The target is a Bet v I domain-containing protein from Asteraceae.

Target sequence: MGIKGKVVREVDIKCGGNFIHEFFTHKPHEMAVIAPDIIRSCNLVFGQWGASGSVVSWQFIHDGKVASTKEMIEVGDNKIVFKVIEGDALKAYNALSFSIHVKEIGGKQFGVWSVEFQKVNATIPDPTSYLDMLCGFTKDMNAYVLKQTTA

Starting minibinder sequence: MSLREAAEALAAEYRRELAERGVLESSPRVDGNVVELTMTYLDPDARVPRYVQLEVEADNAAEVRELFDRLAREV

A model of the two together, with the target as the first chain:
């Protein structure tokens, strides 16, 4: 039974892999400007931007409703992990974390979003709605950066 | 039948249906009771392969079939 697992999806990165890493480690609060239809707010509630162990509070739209999480950040060389420690999602998942890393193939760059999960029971759906949201705001980031560089 | 044999048989069984949905390849991997399924498709905008992947624990062939059904819904 697929209670514990991981779901992964790739998305185009047109804004550069260094920008992705820099953004999520130091400037994720700007996501409410970049993708306001999805992200309502992002606030540092413990620690420092760029430091592993810091805690971020997110307010966002999920399934047409406002939702919130608190997530602990782990910053790696090419990977950033957001572990959910509080929020409505924990009613469905005993464990839930998101990670992003960048890879390059044939001169093109891709973001690789992963969602690792443990469901509270077998009736809980796979967390692909979070992948949709994560890939969606990555596309918004691409558009945002392209405007800044071509304007 | 082992999980590996079940996964390979299901990949063959689903091949036509998945190809009709635009899947270029489905690739199961089995490590103990952990089954990883990757489905690759061509992104028409980027013109490079993309994938979706689901990795779960499975105890029997019926659960491996469920994995194929679940991931196929994401394509």

All structures and binding changes here are computational predictions, not measurements.

Does the binder mutation p.Gln53Tyr weaken or strengthen association with the target?

It is predicted to weaken it. Gln53, on the binder's third strand, shares a backbone hydrogen bond with target Val8 and rests against it. The mutant cannot be placed reliably on the target, so a poor fit of the bulky ring is only a guess. The starting sequence remains the working design, on which each mutant is built.

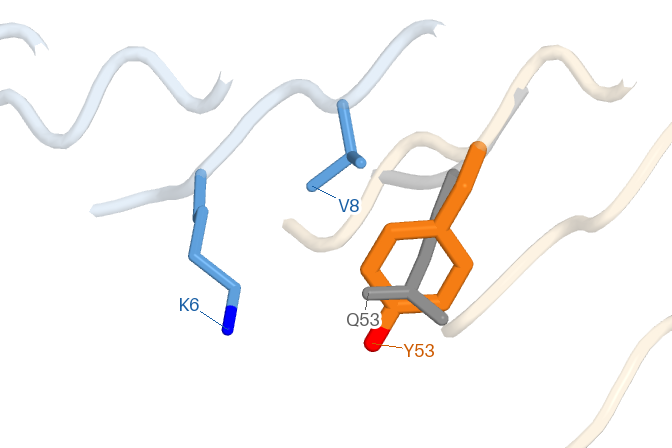
Close-up of p.Gln53Tyr, with the old side chain gray, the new one orange, and target Lys6 and Val8 blue. Throughout, dashed lines are the polar contacts of just the one model drawn; some don't hold up in repeat predictions, and the text doesn't count them.

Does the p.Leu54Ile mutant hold on to the target more tightly?

Seemingly not; its predicted grip loosens. Binder Leu54, on the same strand, lies against target Phe117 and Asp126. Isoleucine is similarly hydrophobic but branches nearer the backbone, suggesting that shape matters here, although the mutant's position is too uncertain to confirm this.

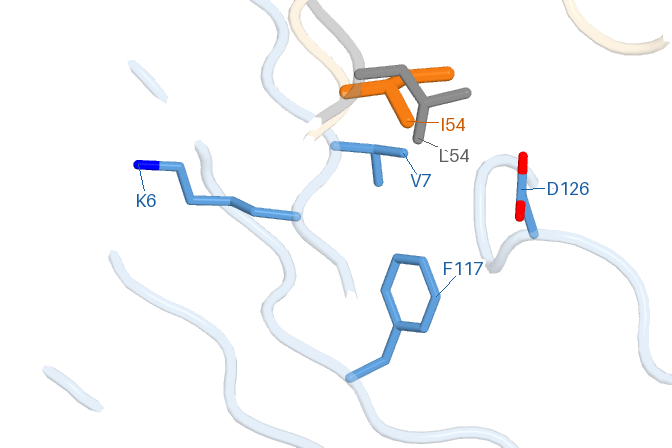
The p.Leu54Ile site with target Lys6, Val7, Phe117 and Asp126.

How does p.Gln53Glu change affinity for the target?

It probably lowers it, according to the prediction. Glutamate nearly matches glutamine in shape, but would put a charge against hydrophobic target Val8. No dependable complex emerges; taken with the tyrosine result, this suggests that a slender, neutral side chain suits the position.

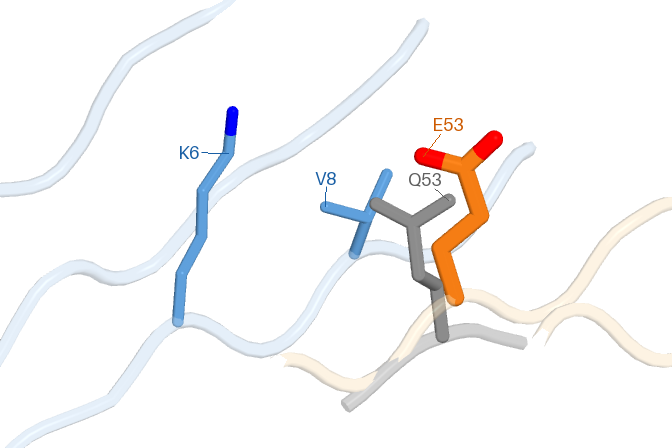
The p.Gln53Glu site with target Lys6 and Val8.

Is binding tighter or looser after p.Arg47Asp/p.Val48Arg?

Tighter, as modelled. In a binder loop, Val48 touches target Lys108 and Phe110; Arg48 keeps the Phe110 contact and adds a salt bridge to target Glu10. Neither residue at binder position 47 makes a lasting contact here. Elsewhere, binder Arg50 stops resting on target Glu10, and binder Leu54 trades target Asp126 for Val7. The new charge pair plausibly helps, but neither mutation is tested alone. Both enter the working design.

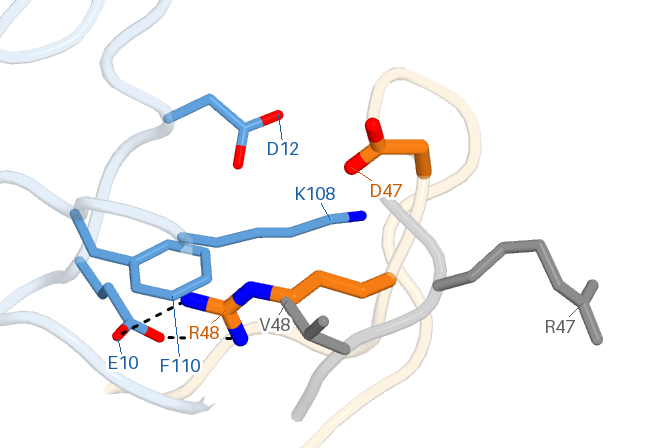
The p.Arg47Asp/p.Val48Arg sites with target Glu10, Asp12, Lys108 and Phe110.

What does p.Glu55Arg do to complex formation?

Complex formation is predicted to be strongly disfavoured. Glu55, on the binder's third strand, pairs with the backbone of target Lys6 and lies against that residue. Arginine would bring a positive charge beside the lysine. Repulsion is a reasonable inference, though the mutant has no trustworthy bound arrangement to inspect.

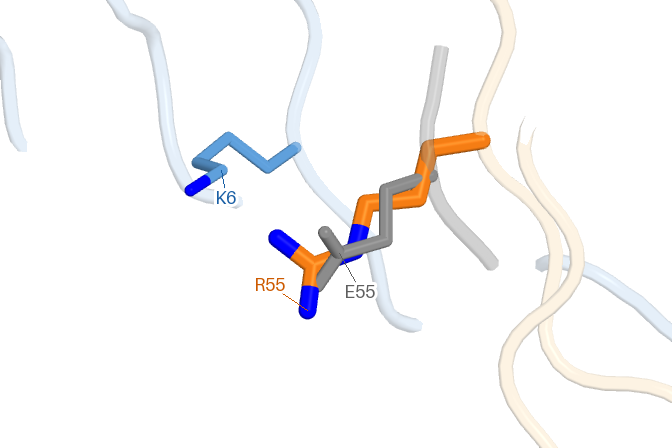
The p.Glu55Arg mutant laid onto the earlier design's pose, with target Lys6.

Does p.Tyr41Glu weaken or strengthen the association?

It weakens the computed association. Tyr41, on the binder's second strand, has no persistent contact with the target, and the mutant's placement is uncertain, so contacts do not explain the result. The ring may support the binder's own fold.

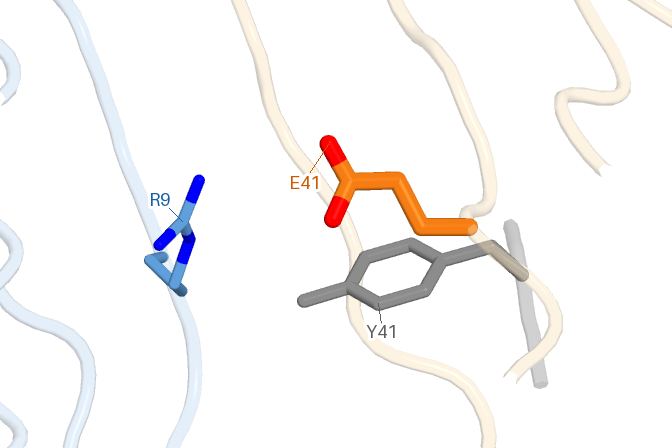
The p.Tyr41Glu site with target Arg9.

Does the p.Val56Asn mutant grip the target more tightly?

Seemingly yes, in the prediction. Val56, on the binder's third strand, only grazes target Gly2, Lys4 and Gly5, whereas Asn56 hydrogen-bonds to the Gly2 backbone. Binder Leu67 also gains contact with target Met1, while binder Leu54 loses target Val7. A short amide probably suits the accessible backbone of this target loop. Asn56 is carried forward.

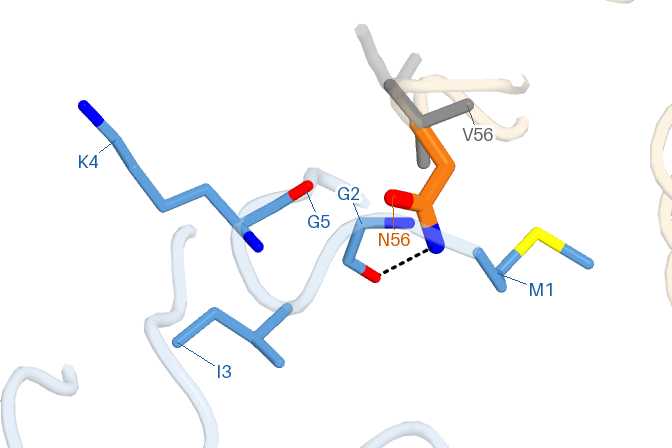
The p.Val56Asn site with target Met1 through Gly5.

How does p.Gln53Pro change affinity?

It lowers predicted affinity sharply. Binder Gln53 pairs with target Val8 through the backbone, and proline lacks the amide hydrogen used in such pairing. Its ring also fits poorly into regular strands. Disrupted pairing is the likely cause, though no reliable structure of the complex shows it.

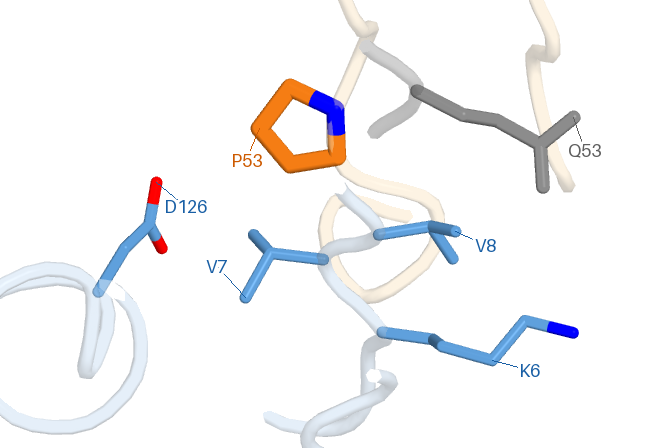
The p.Gln53Pro mutant laid onto the earlier design's pose, with target Lys6, Val7, Val8 and Asp126.

Tighter or looser binding after p.Val52Ile/p.Asp59Lys?

Neither, really, as computed. On the binder's third strand, Val52 leans on target Arg9, while Ile52 merely brushes Val8 and Arg9. In the following loop, Lys59 loses Asp59's faint contact with target Met1. Meanwhile, binder Asn56 settles against target Gly2, and binder Glu74 gains a backbone hydrogen bond to target Arg9. Gains and losses may cancel, and neither mutation is kept.

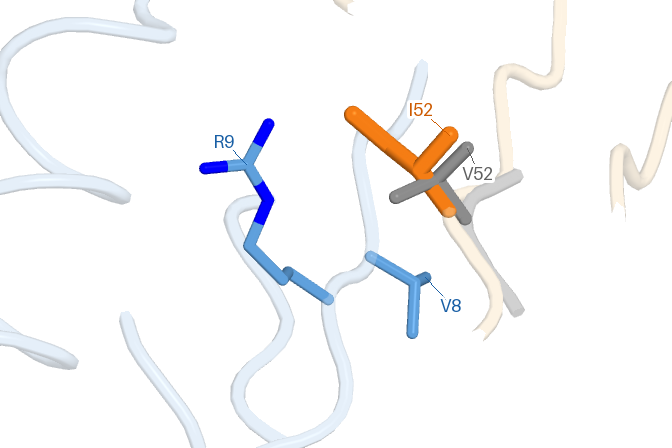
The p.Val52Ile site with target Val8 and Arg9.

What outcome would you predict for complex formation with p.Glu55Lys/p.Arg70Gly?

It is predicted to be disfavoured. Binder position 55 loses its backbone bond to target Lys6. On the binder's second helix, losing Arg70 removes a salt bridge to target Asp126, along with a like-charge approach to Lys119. The binder shifts, and its Gln53 no longer rests against target Val8. Either mutation could be responsible, though Lys55 echoes the unfavourable Arg55.

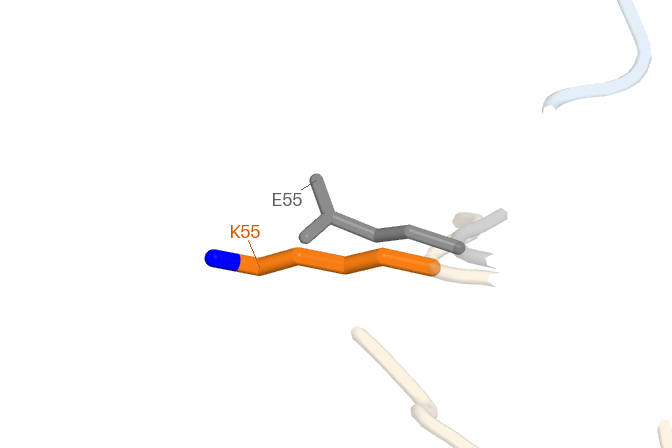
The p.Glu55Lys site with the old binder laid onto the new pose and no target residue near enough to draw.

Does p.Tyr51Phe weaken or strengthen association with the target?

It is expected to strengthen it. On the binder's third strand, Phe51 preserves tyrosine's contacts with target Val8 and Glu10, including the backbone pairing with Glu10. It also reaches target Val112 and adds backbone hydrogen bonding to Glu10. Without the hydroxyl, the ring probably sits better on these valines. Phe51 joins the working design.

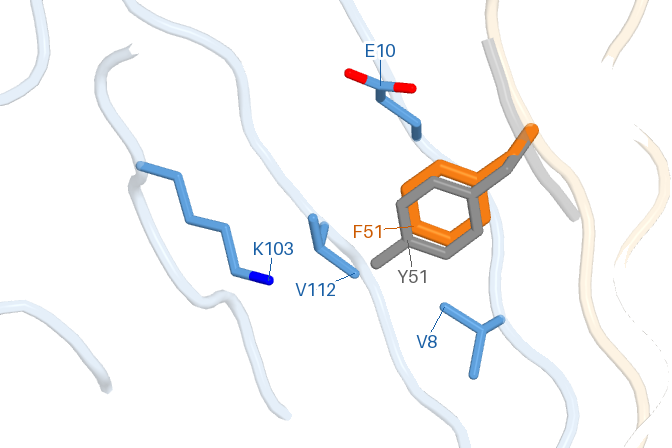
The p.Tyr51Phe site with target Val8, Glu10, Lys103 and Val112.

Does the p.Glu74Gln mutant hold the target more tightly?

Seemingly yes, as modelled. Glu74, on the binder's second helix, forms a salt bridge with target Arg9 and touches Thr128, but lies near the target's negative Asp132. Gln74 hydrogen-bonds to Arg9 and still touches Thr128. Relief from repulsion apparently outweighs the lost salt bridge, and the mutation is kept.

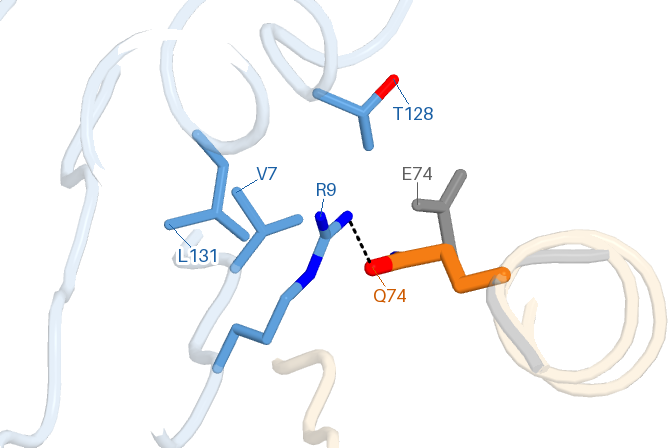
The p.Glu74Gln site with target Val7, Arg9, Thr128 and Leu131.

How does p.Asn56Gln alter affinity for the target?

It probably lowers it, by the computed ranking. Binder Gln56 touches target Gly2 but lacks asparagine's hydrogen bond to that backbone, and binder Val52 loses contact with target Arg9. The extra methylene may carry the amide past its partner. Valine, which also ranks below asparagine, lacks this bond too.

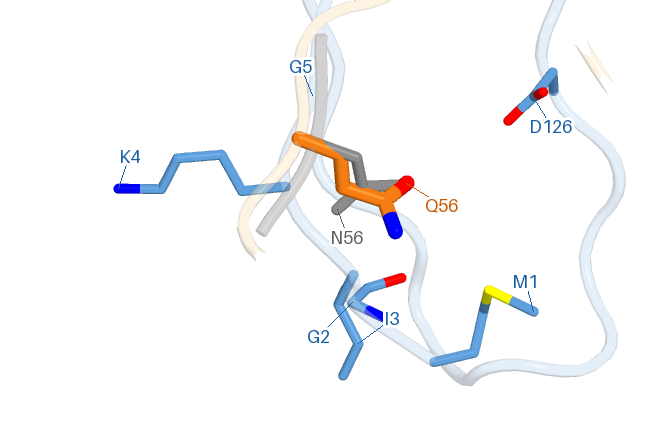
The p.Asn56Gln site with target Met1 through Gly5 and Asp126.

Is binding tighter or looser after p.Leu67Gly?

Far looser, in the prediction. Leu67, on the binder's second helix, nestles against target Met1, and glycine gives up that contact. Binder Asn56 and Glu57 also lose their hydrogen bonds to target Gly2, and a salt bridge gained between binder Glu55 and target Lys6 does not compensate. Leucine may hold the target's amino terminus in place; glycine may also destabilise the helix.

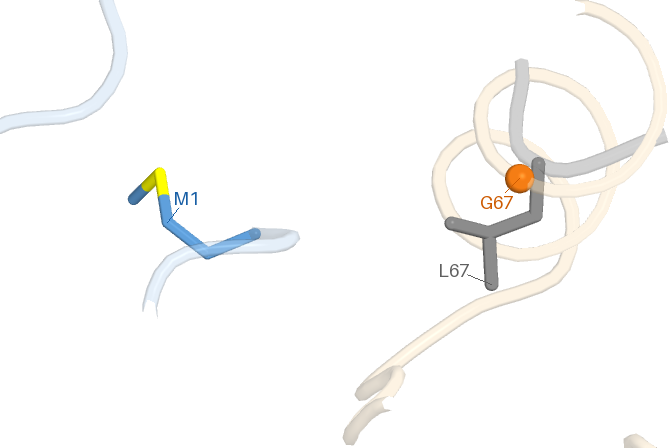
The p.Leu67Gly site with target Met1.

What does p.Phe51Val mean for complex formation?

Complex formation is expected to be disfavoured. Binder Val51 retains the backbone bonds and contact with target Glu10 but reaches neither Val8 nor Val112. A salt bridge that the working design now has between binder Asp47 and target Lys108 also disappears. Valine is probably too small to cover the hydrophobic patch, and Phe51 stays.

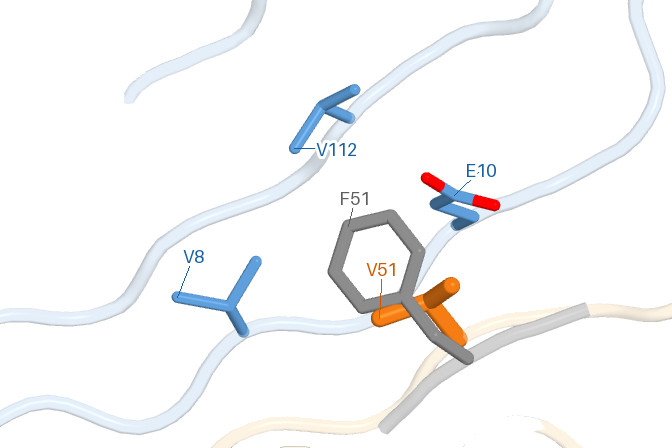
The p.Phe51Val site with target Val8, Glu10 and Val112.

Does p.Arg50Lys weaken or strengthen the association?

It is predicted to do neither. On the binder's third strand, both side chains lie against target Glu10 and form a salt bridge with Asp12. Either long, positive residue seems to serve, and the working design keeps Arg50.

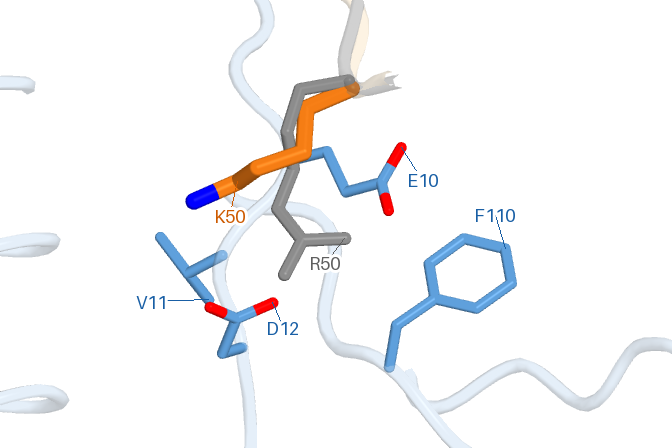
The p.Arg50Lys site with target Glu10, Val11, Asp12 and Phe110.

The best design overall carries p.Arg47Asp/p.Val48Arg/p.Tyr51Phe/p.Val56Asn/p.Glu74Gln. Its predicted binding is far better than that of the starting design, and its interface is modelled with confidence.

Final sequence: MSLREAAEALAAEYRRELAERGVLESSPRVDGNVVELTMTYLDPDADRPRFVQLENEADNAAEVRELFDRLARQV

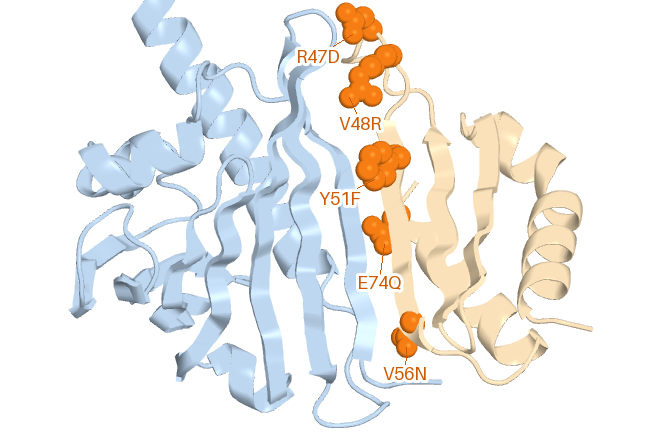
The whole final complex, with the target pale blue, the binder pale orange and side chains that differ from the start as orange spheres.

Against this target, the predictions favour a binder strand that pairs with the backbone of target Gly2, Lys6, Val8 and Glu10. Along that strand, they favour a positive residue at 50 for target Asp12, phenylalanine at 51 for the target's valine patch, neutral glutamine at 53, leucine at 54, glutamate at 55 and a short amide at 56 for target Gly2. Around it, the preferred binder has Asp47 and Arg48, tested only together, facing target Lys108 and Glu10; hydrophobic Leu67 against target Met1; and neutral Gln74 by target Arg9.

The predictions argue against proline, tyrosine or glutamate at binder position 53, isoleucine at 54, a positive charge at 55, a longer amide at 56 and a negative charge at 74. They also discourage trimming the hydrophobic side chains at 51 and 67, or replacing Tyr41 with glutamate, even though that tyrosine makes no lasting contact with the target.